The binder covered a patch of Micromonospora NrdH-redoxin where a helix lies beside several strands, presenting a hydrophobic surface with charged side chains along its rim.

Target sequence: MTAKNLSHHDALVVYGTGWCPDVRRSRALLDRAGIAYTYVDLDEDEAATELVRRLQRGRRRIPTLLWPDGSLLVEPTDDQLRAHLNSCGDIGTRR

Starting design, a 63-residue helical minibinder: SNSEEDRAEIEKILKLIEELIAEKGLTAGQVPKVYEEVKKENGSGKSMLAIYKALYEKLKKLS

Modelled complex:
């Protein structure tokens, strides 16, 4: 079993909606970094949508990224996302 | 019967979840993590209220 198999099953979850530029930008960064994640479309999950709103004081801020350790980023910049990935020690270096 | 009663019950359970988060000091990520577990266990066909009740019960059991 590879280390990536555990990451895939308990992998990063990305909450987003349809065509959202910020969601696409964060997903592109994750794809380039080789990070596995599960995408949850909030338009298809009303319970997740309401829960996200409650955690975010009434707004549905997207993307919302949830790591298996329970850490969470909301609407991160690319720099914030990269920094979090580096601190997790779970991203493979591209080199 | 109408969706107002369901909405009132959903509001009540979400408020209970919020109180539990504060009481146990749960982090912002722990709740969605447990939610994703509940979603897997209950499948995609369950009502919103059923999912939240299951979430509440799981969060109660965290030590």
């Amino acid at each position: 079993m590879t280390a990536k198999n555990l990451s895939h099953h308990d992998a990063l979850v990305v909450y987003g909606t349809g065509w959202c530029p910020d969601v696409r930008r964060s997903r592109a960064l994750l794809d380039r970094a080789g990070i596995a994640y599960t995408y949850v479309d909030l338009d298809e999950d009303e319970a997740a949508t309401e829960l996200v709103r409650r955690l975010q004081r009434g707004r549905r801020r997207i993307p919302t990224l949830l790591w298996p350790d329970g850490s969470l980023l909301v609407e991160p910049t690319d720099d914030q996302l990269r920094a979090h990935l580096n601190s997790c020690g779970d991203i493979g270096t591209r080199r | 019967s109408n969706s107002e009663e369901d909405r009132a019950e959903i509001e009540k359970i979400l408020k209970l979840i919020e109180e539990l988060i504060a009481e146990k000091g749960l982090t912002a990520g722990q709740v969605p993590k447990v939610y994703e577990e509940v979603k897997k266990e209950n499948g995609s066909g369950k009502s919103m209220l059923a999912i939240y009740k299951a979430l509440y019960e799981k969060l109660k059991k965290l030590s």

All the complexes here were modeled, so both the structures and the binding outcomes are predictions rather than measurements. Each variant changed the binder, starting from the running best.

## Variant 1: Y35->F

Binder Y35, on helix 2, lay against target A47, A48 and L51 and hydrogen-bonded to D45 and the A48 backbone. Think of Y35->F as a predicted upgrade to binding, and it was carried forward. Phenylalanine gave up both hydrogen bonds but kept the packing, suggesting that the ring mattered and the hydroxyl did not repay the cost of shedding water.

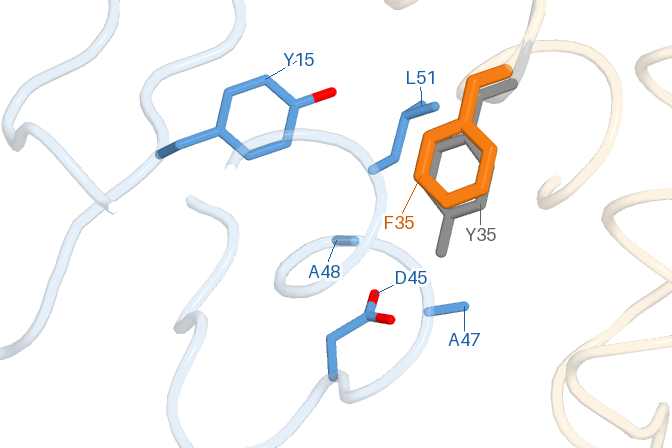
Y35->F near target D45, A47 and L51, with the old side chain gray, the new one orange and target residues blue. Throughout, dashed lines are the polar contacts of just the one model drawn; a bond that most other predictions lack is treated as absent in the text.

## Variant 2: E18->K

On helix 1, binder E18 formed a salt bridge with target R54. Predicted binding with E18->K worsened, so glutamate stayed. Lysine found no lasting contact, probably because its positive charge could not pair with arginine.

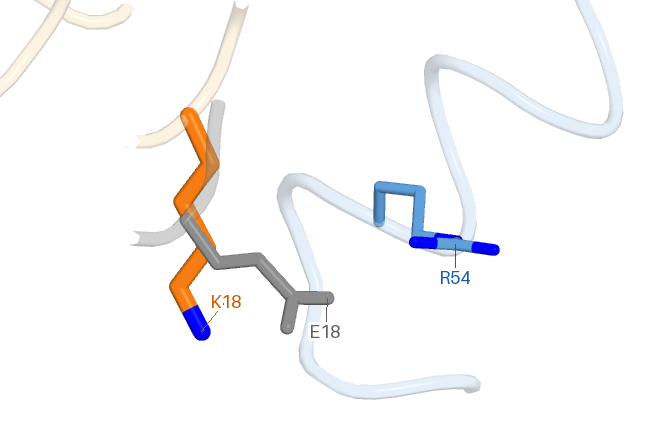
E18->K beside target R54.

## Variant 3: F35->I/K39->I

Binder F35 covered target A47, A48 and L51, while binder K39, a turn along helix 2, paired with target D45. Basically, these changes pushed predicted binding sharply downward and were dropped. No reliable bound arrangement emerged. Losing the ring, the salt bridge or both could have been responsible.

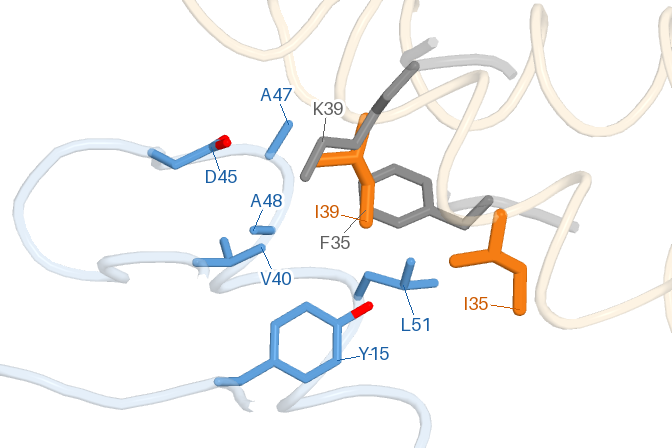
F35->I/K39->I with target D45, A47, A48 and L51.

## Variant 4: L14->Q/G29->L/F35->L

Binder L14 on helix 1 rested against target E50, and binder G29 on helix 2 grazed target L66, G70 and L72. The F35 ring lay on the target helix. Versus the running best, this variant was predicted to bind far worse and was discarded. Its placement was uncertain, so crowding at position 29 and lost packing at 14 or 35 were only possibilities.

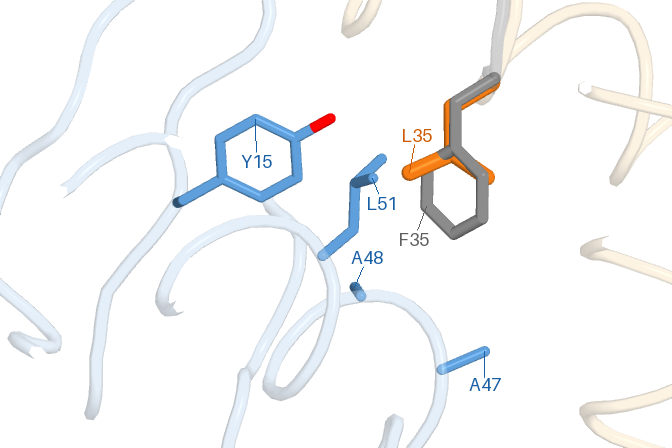
F35->L near target A47, A48 and L51, with the variant overlaid on the earlier design's pose.

## Variant 5: L14->I/V31->A/L55->V

Binder L14 touched target E50, binder V31 (helix 2) touched target L51 and L55, and the binder's own L55 (helix 3) met target L51. Think of this set as a large downgrade to predicted binding, and it was not kept. The complex could not be modeled with confidence. Shortening two side chains around target L51 may have loosened the packing, though no change was tested alone.

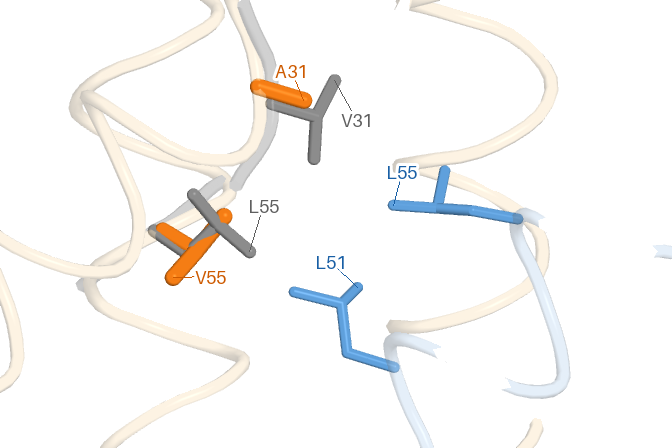
V31->A/L55->V near target L51 and L55, superimposed on the earlier design's pose.

## Variant 6: L14->A/G29->S

Binder L14 leaned on target E50, while binder G29 skimmed the region around target G70. Modeled binding with this pair worsened greatly, leaving the running best in place. There was no dependable arrangement to inspect. Perhaps even serine was too large for the glycine's spot, but the leucine was lost at the same time.

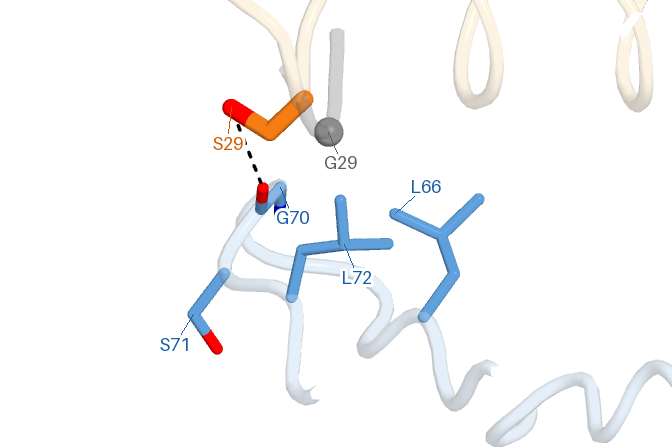
G29->S beside target L66, G70, S71 and L72.

## Variant 7: G29->S/F35->Y/M48->I

Binder G29 sat near target G70, and binder F35 covered target A47, A48 and L51. On helix 3, binder M48 contacted target E46, A47 and E50. Basically, the trio pushed expected binding far downward and was rejected. The binder had no convincing placement. Since the starting design had accommodated Y35, the other two changes were likelier causes.

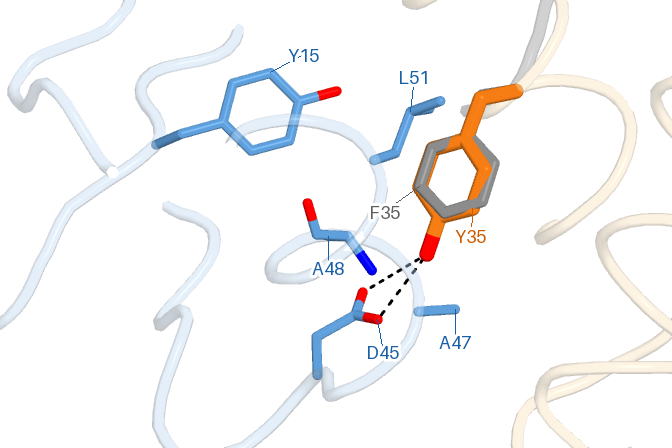
F35->Y with target D45, A47, A48 and L51.

## Variant 8: F35->W

Binder F35 rested on target A47, A48 and L51. Versus the running best, F35->W was predicted to bind worse, so phenylalanine remained. Tryptophan reached the same residues, so the contacts alone did not explain the drop. Its larger ring may have fitted less comfortably.

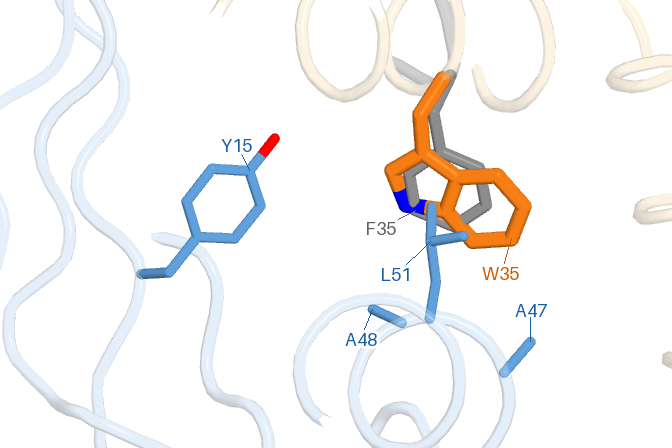
F35->W against target Y15, A47, A48 and L51.

## Variant 9: K33->L

Binder K33, on helix 2, only brushed target L66, P68 and G70. Think of K33->L as an upgrade to computed binding, and it joined the running best. Leucine settled against target L66, W67 and P68, a largely nonpolar surface that plausibly suited it better than a charged residue. Binder Q30 and E37 also gained contacts with target L6 and S7, respectively.

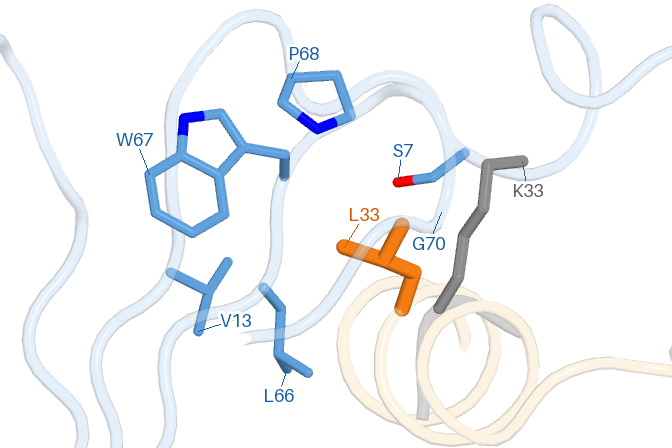
K33->L beside target L66, W67 and P68.

## Variant 10: P32->L/Y52->F

Binder P32 on helix 2 touched target Y15, L55 and L66. Binder Y52 on helix 3 lay against target A47 and E50, hydrogen-bonding to the A47 backbone. Predicted binding with this pair improved greatly, and both were kept.

Leucine retained proline's partners and added target L51 and L72, while phenylalanine lost the hydrogen bond and also reached L51. Elsewhere, binder A28 met target L55, binder E37 left target S7, and binder E11 approached the like-charged target E50. Fuller hydrophobic coverage probably drove the gain, though neither change could be credited separately.

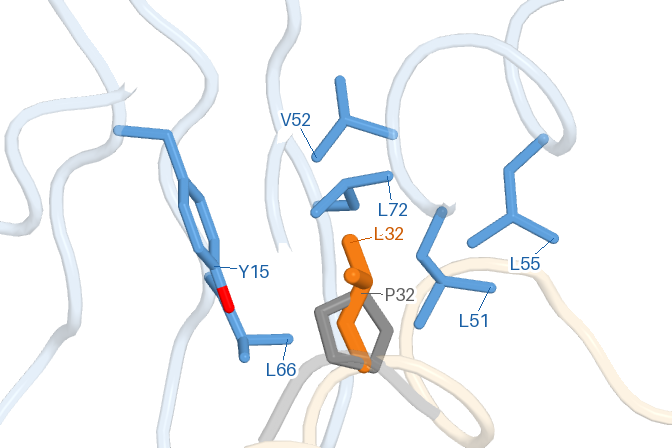
P32->L among target Y15, L51, L55, L66 and L72.

## Variant 11: L14->R

Binder L14 now lay along target R54. Basically, L14->R pushed modeled binding downward, so leucine stayed. Arginine still touched R54, but brought two positive charges together, likely causing repulsion. Binder R7 also lost its salt bridge to target E50, although binder E11 no longer sat close to that glutamate.

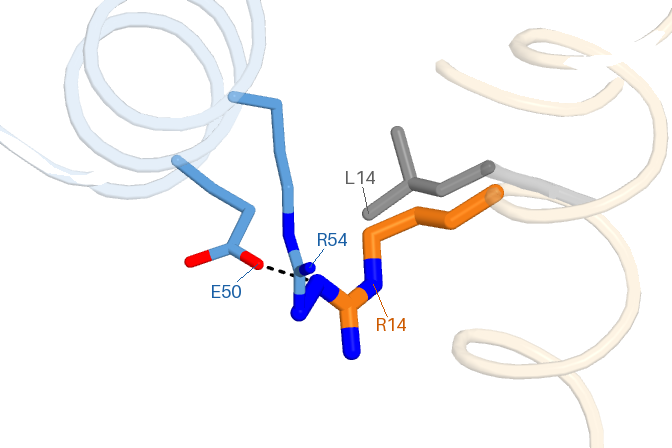
L14->R near target E50 and R54.

## Variant 12: L14->A/L32->A/K40->L

Binder L14 touched target R54, binder L32 nestled among target Y15 and the neighboring leucines, and binder K40 on helix 2 grazed target H8. Versus the running best, this variant was expected to bind worse and was set aside.

Binder A14 still reached R54 and L40 merely brushed target H9, but A32 retained only target L66. Binder V31 lost target L51, while binder I51 gained target A47. Reduced packing at position 32 seemed the likeliest cause, although it was not isolated.

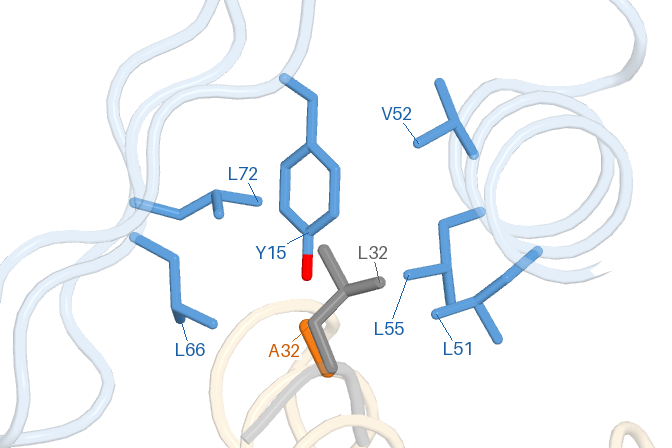
L32->A among target Y15, L51, L55, L66 and L72.

## Variant 13: A28->E/L33->K

On helix 2, binder A28 touched target L55, and binder L33 covered target L66, P68 and G70. Think of the pair as roughly neutral for predicted binding, with the running best unchanged. Glutamate contacted target L55 and L72 and hydrogen-bonded to Q56, while lysine lay against target P68 and bonded to its backbone. These interactions may have offset the loss of leucine.

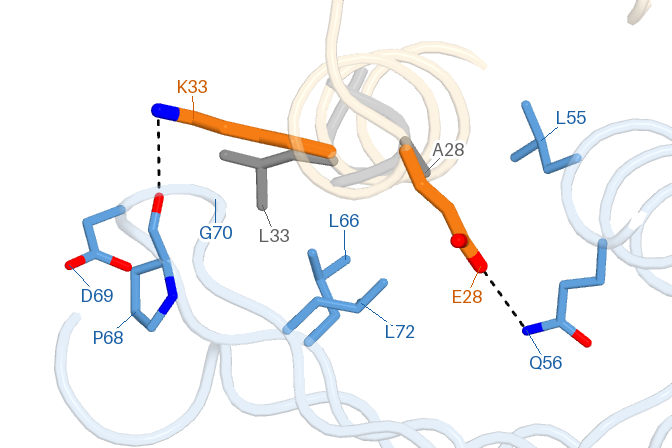
A28->E/L33->K with target L55, Q56, P68 and L72.

## Variant 14: A8->I/M48->T/K53->R

Binder M48 contacted target E46, A47 and E50, whereas binder A8 (helix 1) and K53 (helix 3) had no persistent target partners. Computed binding with these changes improved, and all three were carried forward. Threonine gave up E50, kept E46 and A47, and added a hydrogen bond to E46. Binder L62 also reached target M1. The new bond was a plausible cause, but I8 and R53, still without steady contacts, could have helped indirectly.

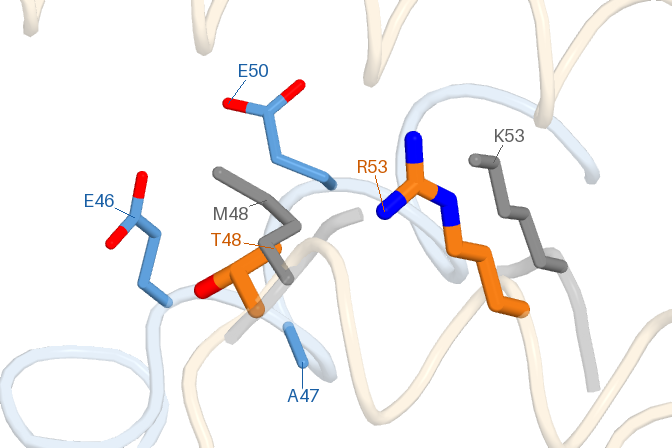
M48->T/K53->R with target E46, A47 and E50.

## Variant 15: K15->R

Binder K15, on helix 1, made only glancing contact with target R54. Basically, K15->R left predicted binding about where it was, and it was not adopted. Arginine stayed just as peripheral and kept the same charge, probably explaining the similar result. Binder L62 lost target M1 without evident cost.

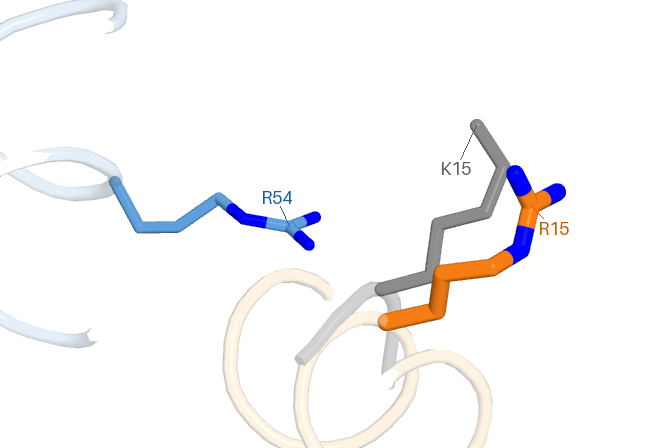
K15->R near target R54.

## Variant 16: V31->I/F52->I/L55->Q

Binder V31, F52 and L55 all met target L51. V31 also touched target L55, and F52 reached target A47 and E50. Versus the running best, this variant was predicted to bind far worse and was dropped. I31 preserved valine's contacts, but I52 and Q55 no longer engaged the target consistently, pointing to lost helix 3 packing as the likely cause.

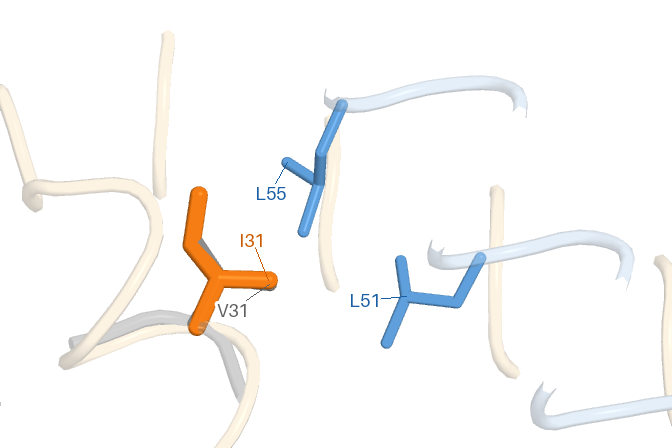
V31->I against target L51 and L55.

## The resulting design

Variant 14 was the overall best, with predicted binding far better than the start. It carried A8->I/P32->L/K33->L/Y35->F/M48->T/Y52->F/K53->R.

Final sequence: SNSEEDRIEIEKILKLIEELIAEKGLTAGQVLLVFEEVKKENGSGKSTLAIFRALYEKLKKLS

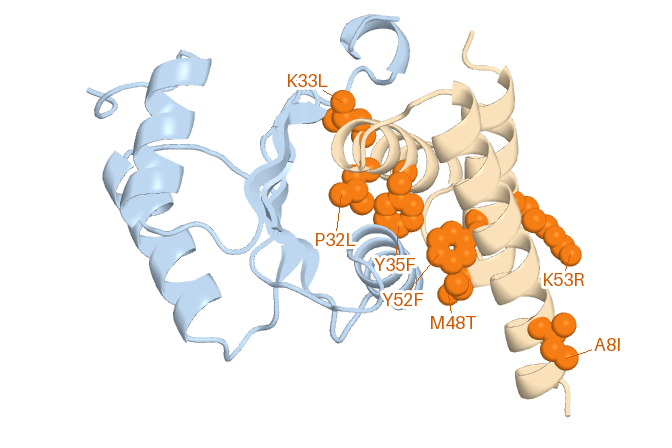
The final complex, with the target pale blue, the binder pale orange and side chains that differ from the start as orange spheres.

## What this target wanted

The predictions favored hydrophobic coverage of target L51 and its neighbors by binder V31, L32, F35, F52 and L55. Position 35 gave the clearest evidence, with phenylalanine beating both tyrosine and tryptophan. Leucine suited position 33, although lysine did about as well when accompanied by E28.

Around the rim, the favored design paired binder E11 and E18 with target R54 and laid binder L14 alongside that arginine. Binder K39 paired with target D45, and binder T48 hydrogen-bonded to target E46.

The predictions argued against positive charge at binder positions 14 and 18. More tentatively, because those changes came in groups, they also argued against replacing G29, shrinking the central hydrophobic side chains or making them polar.